# Shaping a minibinder against antitoxin VapB46

The surface in question on VapB46, an antitoxin from Mycobacterium tuberculosis, stretches along the C-terminal half of the chain shown. Short helices are linked by extended loops, where leucines and prolines mingle with acidic residues.

Target sequence: MTPTACATVSTMTSVGVRALRQRASELLRRVEAGETIEITDRGRPVALLSPLPQGGPYEQLLASGEIERATLDVVDLPEPLDLDAGVELPSVTLARLREHER

Starting binder, 94 residues: MKIKLEFQDGVVEDLFDGPVSEEEFRDILEQAIELLRLVGKSLEANGYVVSKIQSQKDEDGNLWLTRPVARKDENGKLVPIGTLRLKIEIEEEQ

Structure prediction before any mutation:
């Protein structure tokens, strides 16, 4: 006998393309309420329906997942990097990359 | 608006000084994120482990972008060695 498998539960609803077409208004109301809905095509994830981004560019980057909120206050940031000998400092890397950008 | 990059070693690079639109601010944020990704790739090429880009605002309203950095010891455990950090000073238009 196999017990109930995963204790982890996905909170994201997944619907197929046909269900999307049939239930569009219901699904959009759920998205307006803050839900993100995965769209599948023949069992493959192909798109997400998600709430419109709120706020300016910073808030939009958070919503997209390109950045995430830090758990530390700025004053509690760790000590400076202790790089091994011969490893380029980040400030030098940036200056070099800026040179190529031109 | 003033955009300054402050690195872990205290080096400050002035990138921009002047008023910017929200669209220009978005482009600057994306550029800062891309720079952190490129620096992160350089560190990864040297054997470091670099975390996702994190963000926070300080009490003055400045935006900080950070990436914790670690390396593996001989047993494969991650040993924190510090954080990449960038400060974007945002002045509201008067």
């Amino acid at each position: 006998m196999t017990p109930t498998a995963c204790a982890t539960v996905s909170t994201m609803t997944s619907v197929g393309v046909r269900a999307l077409r049939q239930r569009a208004s219901e699904l959009l109301r759920r998205v307006e309420a803050g839900e993100t809905i995965e769209i599948t095509d023949r069992g493959r994830p192909v798109a997400l329906l998600s709430p419109l981004p709120q706020g300016g560019p910073y808030e939009q980057l958070l919503a997209s997942g390109e950045i995430e909120r830090a758990t530390l206050d700025v004053v509690d940031l760790p000590e400076p990097l202790d790089l091994d000998a011969g490893v380029e400092l980040p400030s030098v890397t940036l200056a070099r990359l800026r040179e190529h950008e031109r | 608006m003033k955009i300054k990059l402050e690195f872990q070693d205290g080096v400050v690079e002035d990138l921009f000084d002047g008023p910017v639109s929200e669209e220009e601010f978005r482009d600057i944020l994306e550029q800062a994120i891309e720079l952190l990704r490129l620096v992160g790739k350089s560190l990864e090429a040297n054997g470091y482990v670099v975390s996702k880009i994190q963000s926070q605002k300080d009490e003055d309203g400045n935006l900080w972008l950070t990436r914790p950095v670690a390396r593996k010891d001989e047993n494969g455990k991650l040993v924190p060695i510090g954080t990449l950090r960038l400060k974007i000073e945002i002045e509201e238009e008067q």

Every structure and binding outcome described here is computed, not measured.

Each trial edits the binder that ranks best so far, called the current lead. The starting design has no reliable placement on the target, so what its residues touch is unknown.

## The binder's sheet and helix

Trial 1. K52E reverses a loop charge, and G82P puts proline in strand 5. Would you expect these edits to destabilise the complex?

Result: No, predicted stability stays about the same, and the current lead is kept. The variant has no dependable pose either, so contacts offer no explanation.

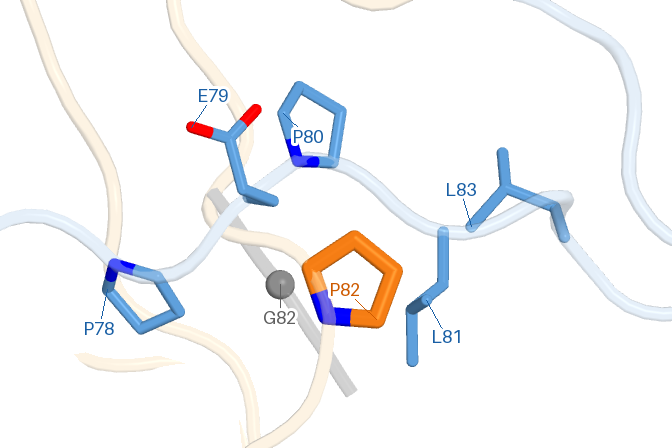
G82P with target Pro78 to Leu81, showing the old side chain in gray, the new one in orange and target residues in blue. Each close-up shows one of several predicted models, with close polar atoms joined by dashes; the text counts only contacts that most of the models share.

Trial 2. N46I in helix 1 and S55W in strand 3 replace small polar side chains with hydrophobic ones. Is predicted binding tighter or looser?

Result: Looser, and both edits are dropped. Tryptophan may be a poor substitute for the compact serine, but the pose is too uncertain to tell.

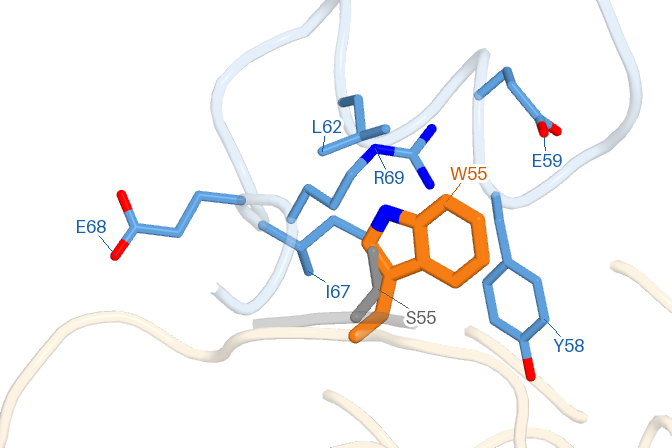
S55W with target Tyr58, Ile67 and Glu68.

Trial 3. F7N removes a ring from strand 1, while Q8W and I33Y add rings to the next loop and helix 1. Do they weaken modelled binding?

Result: Yes, they do, and none is kept. With no settled placement, the loss cannot be traced to any one edit.

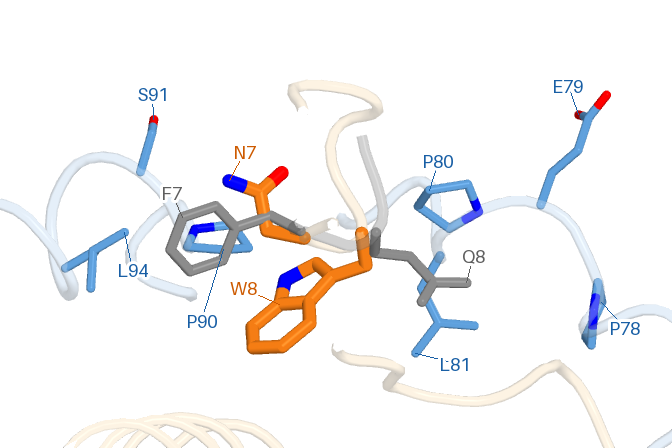
Q8W and F7N with target Pro80, Pro90 and Leu94.

Trial 4. L5E and S55D place acids in strands 1 and 3. How would you summarise the consequence for predicted binding?

Result: Binding is predicted to fall, so the pair is discarded. No clear pose emerges, though extra negative charge plausibly suits this acidic surface poorly.

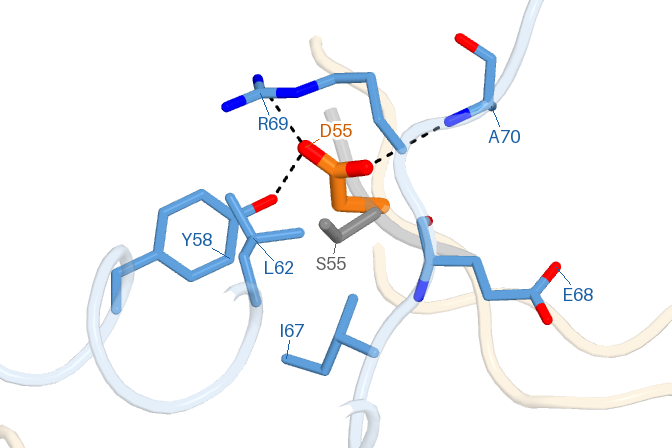
S55D with target Tyr58, Glu68 and Ala70.

Trial 5. Q8I makes one loop more hydrophobic, and I53F adds a ring just before strand 3. Do they sacrifice predicted binding strength?

Result: No, it is roughly preserved. The binder's position stays unresolved, and the current lead stands.

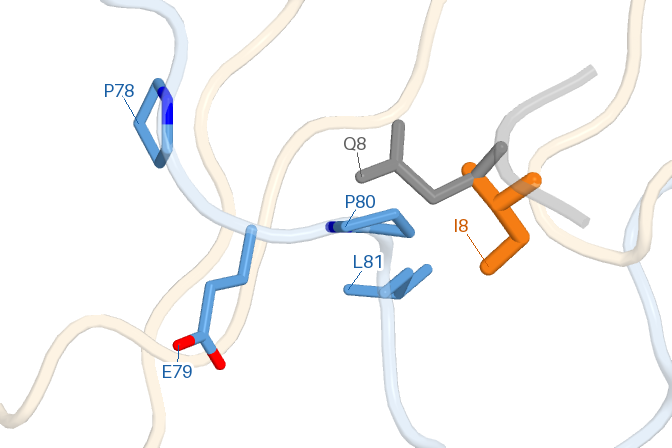
Q8I with target Pro78 to Leu81.

Trial 6. Q56F and K57I make strand 3 more hydrophobic, while W64Y shrinks an aromatic side chain in strand 4. Is modelled binding preserved?

Result: No, it is reduced, and the edits are dropped. There are no trustworthy contacts to show why.

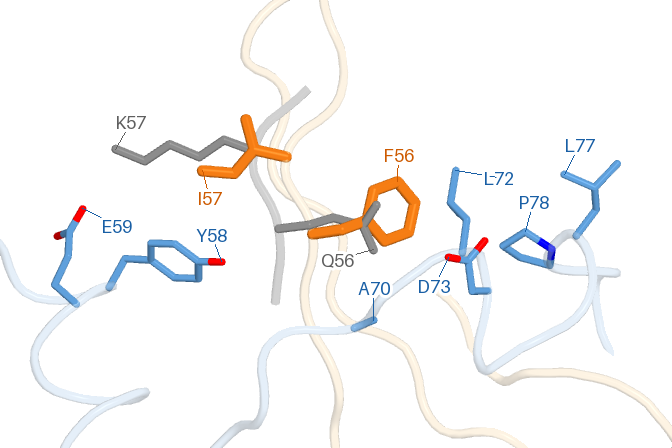
Q56F and K57I with target Tyr58, Ala70 and Asp73.

## The binder's first loop and the wider face

Trial 7. F7Y in strand 1, D9H in the following loop, L43F in helix 1 and I53Y before strand 3 all install ring-bearing residues. Would you expect a less stable complex?

Result: No, computed stability is much the same. These rings do not settle the pose and are not carried forward.

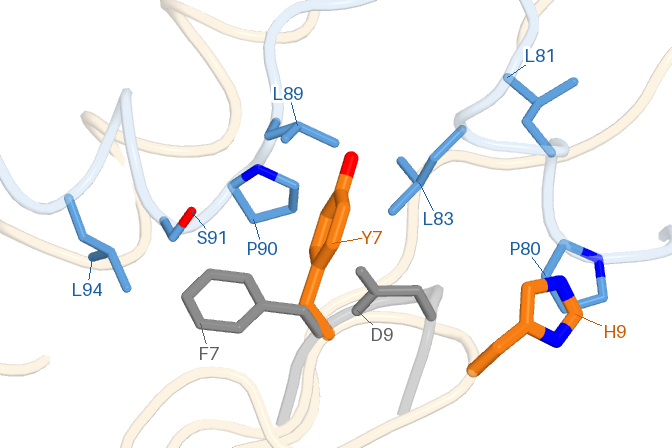
F7Y and D9H with target Pro90, Ser91 and Leu94.

Trial 8. Q8F adds a ring to the first loop, while L38E in helix 1 and Q54D and Q56R in strand 3 add charges. Should we expect tighter or looser binding?

Result: Neither, really, in the prediction. Placement remains doubtful, and the current lead stays.

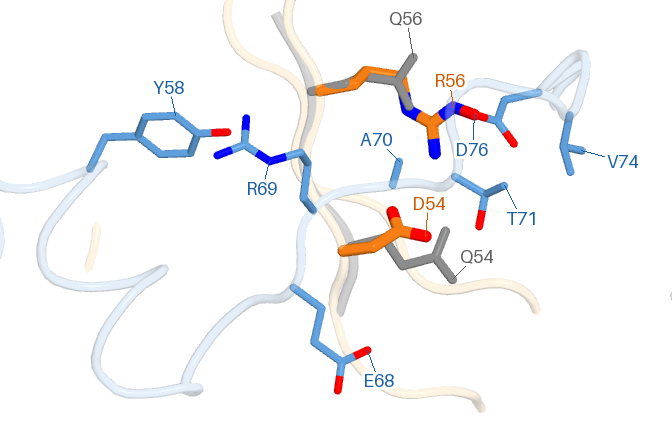
Q56R and Q54D with target Glu68, Arg69 and Asp76.

Trial 9. F7V trims a strand 1 side chain, and K52E and Q54D add acids around the start of strand 3. Do they weaken predicted binding?

Result: No, it looks unaffected, and nothing is adopted. A tie between two designs without a clear pose says little about whether these positions matter.

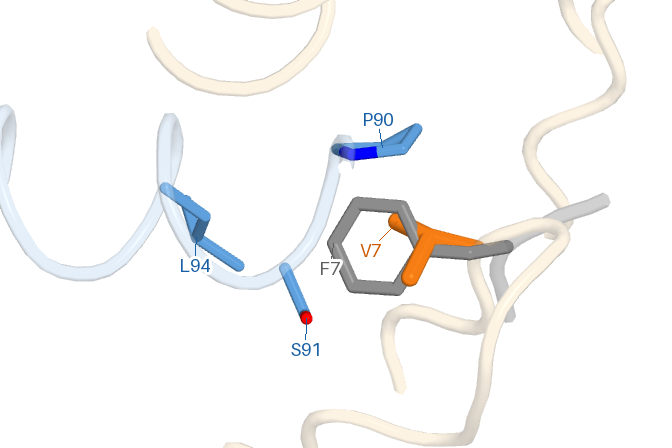
F7V with target Pro90, Ser91 and Leu94.

Trial 10. R26T, R37H and V39Q remove two arginines and a valine from helix 1, and T83Y adds a ring to strand 5. What is the overall effect on modelled binding?

Result: It is essentially unaltered. The binder still lacks a definite site, and the edits are left behind.

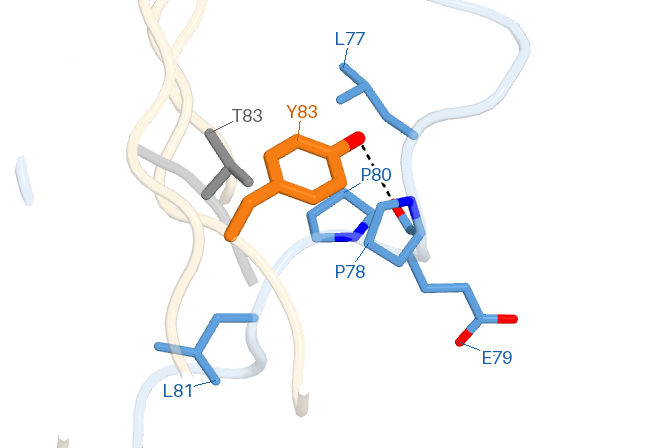
T83Y with target Leu77 to Leu81.

Trial 11. Q8Y and L29Y put tyrosines in the first loop and helix 1. Is predicted binding preserved in this variant?

Result: No, it is reduced, so neither stays. Tyrosine might fit the helix's packing less well than leucine, but no reliable pose tests that idea.

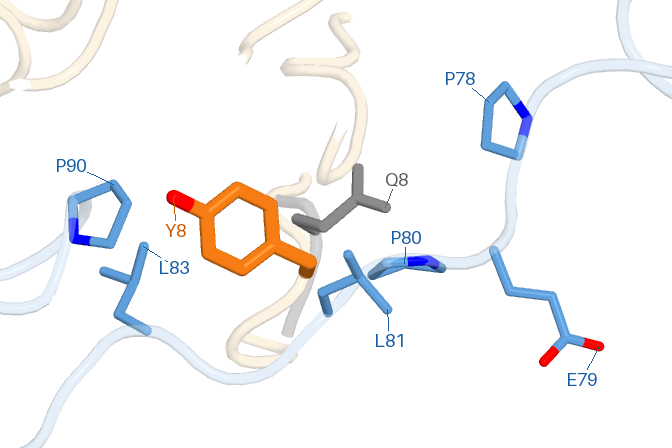
Q8Y with target Pro80, Leu81 and Pro90.

## Strand 3 and its neighbours

Trial 12. I53H puts histidine just before strand 3, and S55K puts lysine within it. Does modelled binding hold up?

Result: Not quite: it is slightly reduced, and the pair is dropped. The pose is uncertain, but adding positive charge seems insufficient even against an acidic surface.

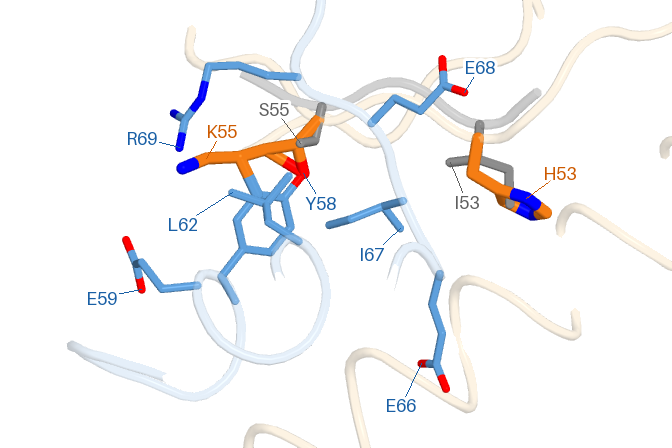
S55K and I53H with target Tyr58, Glu66 and Glu68.

Trial 13. I33V shortens a helix 1 side chain, S55R adds arginine to strand 3, and G82P and T83L alter strand 5. Would you expect them to destabilise the complex?

Result: Yes, the complex is predicted to be less stable, with no firm pose, and the edits are discarded. Every variant replacing binder Ser55, whether with an aromatic, acidic or basic residue, ranks lower. This suggests a need for something small and neutral, although the position is never edited alone.

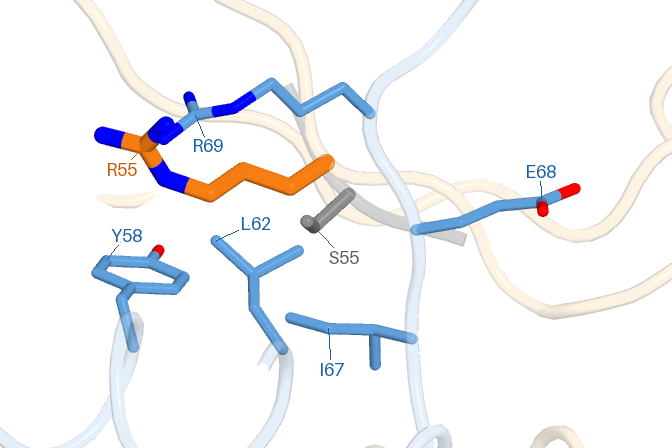
S55R with target Tyr58, Ile67 and Glu68.

Trial 14. I53N before strand 3, W64H in strand 4 and T83D in strand 5 add polarity, while K57V removes a strand 3 charge. Is computed binding tighter or looser?

Result: Neither, to any real degree. The contacts remain undefined, and the starting design is still the current lead.

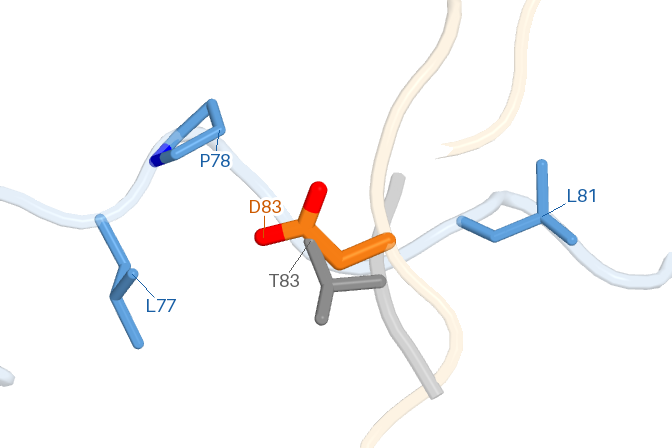
T83D with target Leu77, Pro78 and Leu81.

Trial 15. Q8W in the first loop, L15W in strand 2 and V39H in helix 1 introduce aromatic rings. Do they weaken predicted binding?

Result: No, they strengthen it, and this variant becomes the current lead, with a pose clear enough to read. Binder Trp8 rests on target Pro90, and binder Trp15 lies against target Leu94 and Arg98. Binder His39 both touches and hydrogen-bonds to target Thr93.

All three meet the target's C-terminal helix, so together they probably anchor it. Tryptophan's broad face suits a proline ring, a leucine or the long side chain of arginine, while histidine can pair with a threonine hydroxyl. No single edit can take the credit, and Q8W also appears in the lower-ranked variant of trial 3.

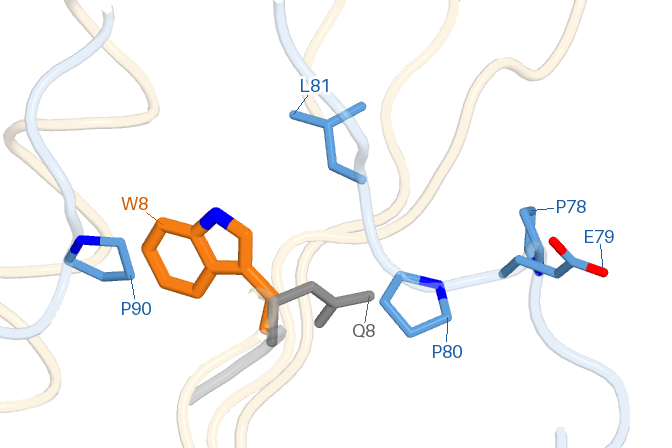
Q8W with target Pro78 to Leu81 and Pro90.

## The target's proline-rich loop and flanking helices

Trial 16. The edits are L35I in helix 1, P68L in strand 4, and P80I and E89I in strand 5. In the current lead, binder Leu35 sits against target Pro90 and Thr93. Binder Pro68 and Pro80 only graze target Leu77 and Pro78, respectively, and binder Glu89 has no consistent target partner. How would you sum up the effect on predicted binding?

Result: Binding is predicted to be enhanced, and all four edits enter the current lead. Binder Ile35 contacts target Thr93 and Leu94, while binder Leu68 and Ile80 both press against target Pro78. Binder Ile89 still makes no lasting contact. Elsewhere, binder Glu13 meets target Ser91, binder Gln54 hydrogen-bonds to target Glu68, and binder Thr83 reaches target Pro78.

Proline lacks the backbone NH used in sheet hydrogen bonds. Replacing two of them may therefore steady the sheet while giving target Pro78 a hydrophobic seat, though the four edits' contributions cannot be separated.

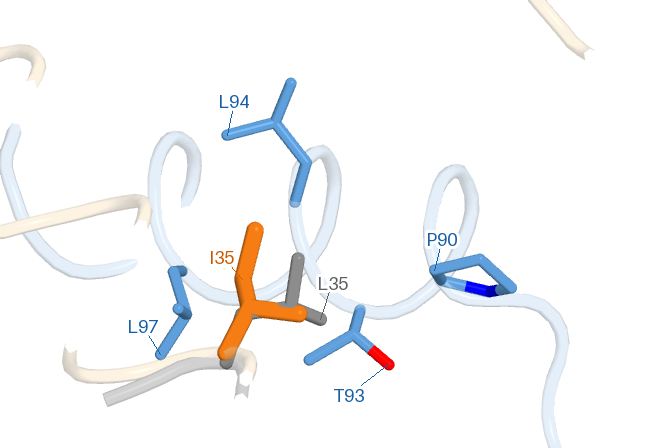
L35I with target Pro90, Thr93, Leu94 and Leu97.

Trial 17. N46Q lengthens a helix 1 residue that has no regular contact with the target. K57F replaces a strand 3 lysine that lies against target Tyr58. Do they sacrifice modelled binding strength?

Result: No, it improves slightly, and both edits join the current lead. Binder Phe57 keeps the contact with target Tyr58, binder Gln46 finds no steady partner, and binder His39 now also touches target Pro90.

A phenyl ring may suit the tyrosine better than a flexible, charged lysine does. That makes K57F the more plausible contributor, but it is not tested alone.

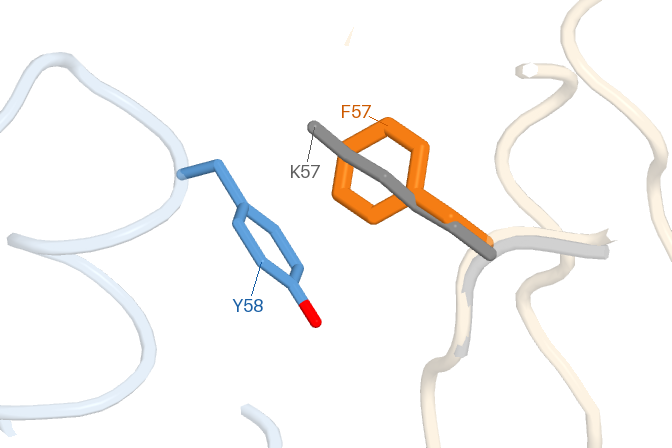
K57F with target Tyr58.

Trial 18. W15L shrinks the strand 2 tryptophan, which covers target Leu94 and Arg98 and hydrogen-bonds to that arginine through its own backbone. T83N replaces the strand 5 threonine, whose side chain rests on target Pro78 and hydrogen-bonds to the backbone of target Pro78 and Glu79. The threonine's main chain also pairs with target Glu79 and Leu81. Is predicted binding preserved?

Result: Yes, essentially, and the current lead is retained. Binder Asn83 keeps these contacts except the side-chain bond to target Glu79. Binder Leu15 only brushes target Leu94 and Arg98, and binder Leu5, Glu13 and His39 lose their packing against target Leu94, Ser91 and Pro90, respectively.

Meanwhile, binder Gln31 settles against target Leu94 and hydrogen-bonds to target Arg98. By taking up the tryptophan's partners, it may offset the losses.

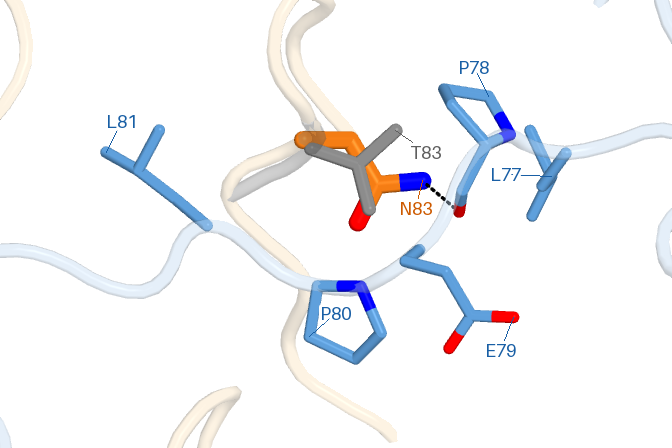
T83N with target Leu77 to Leu81.

Trial 19. Q31L replaces a helix 1 glutamine that only skims target Leu97 and Glu101. T83N again replaces the strand 5 threonine that holds the target's loop from Pro78 to Leu81. Would you expect this pair to destabilise the complex?

Result: No, predicted stability stays about the same, and neither edit is kept. Binder Leu31 nestles against target Leu94 and Leu97, and binder Leu38 also reaches target Leu97. Binder Asn83 retains the threonine's hydrogen bonds but not its packing against target Pro78. Binder His39 loses target Pro90, and binder Arg85 loses its bond to the backbone of target Pro78.

The added hydrophobic contact may simply balance these losses. In both T83N variants the main-chain pairing survives, suggesting that asparagine can do much of threonine's job.

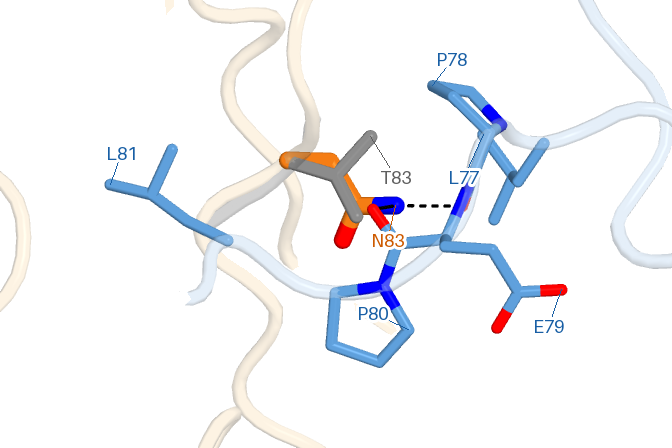
T83N with target Pro78, Glu79 and Leu81.

## The whole interface

The best design overall comes from trial 17 and carries Q8W, L15W, L35I, V39H, N46Q, K57F, P68L, P80I and E89I. It ranks far above the start, although its predicted interface is only moderately certain.

Final binder: MKIKLEFWDGVVEDWFDGPVSEEEFRDILEQAIEILRLHGKSLEAQGYVVSKIQSQFDEDGNLWLTRLVARKDENGKLVIIGTLRLKIIIEEEQ

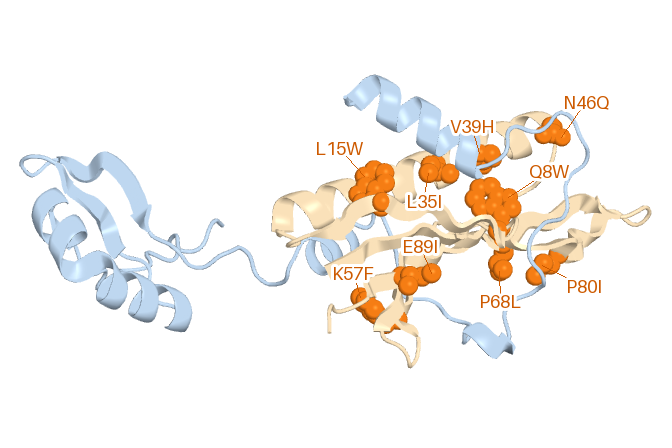
The final complex, with the target in pale blue, the binder in pale orange and side chains that differ from the start as orange spheres.

At the target's C-terminal helix, the predictions favor aromatic and aliphatic cover. Binder Phe7 and Trp8 meet target Pro90, while binder Leu5, Trp15 and Ile35 gather around target Leu94. Binder His39 supplies a polar partner for target Thr93. Leucine at binder position 15 ties in one combination, so tryptophan may not be essential there.

Along the target's loops, they favor strands that offer backbone hydrogen bonds. Binder Ile53 and Ser55 pair with target Glu68, the serine also with target Ala70, and binder Thr83 with target Glu79 and Leu81. Small polar side chains suit binder positions 55 and 83, the serine bonding to target Tyr58 and the threonine to the target's backbone. Nearby, binder Trp64, Leu68 and Ile80 give the proline-rich loop a hydrophobic bed.

Around target Tyr58 and Leu61, they favor nonpolar residues such as binder Leu29, Ile33 and Phe57, with binder Arg37 forming a salt bridge to target Glu66.

The predictions argue most consistently against bulky or charged replacements for binder Ser55. More tentatively, they disfavor proline at binder positions 68 and 80, an acid at position 5, and tyrosine at 29 or 33. Because every trial combines edits, each of these preferences remains an inference.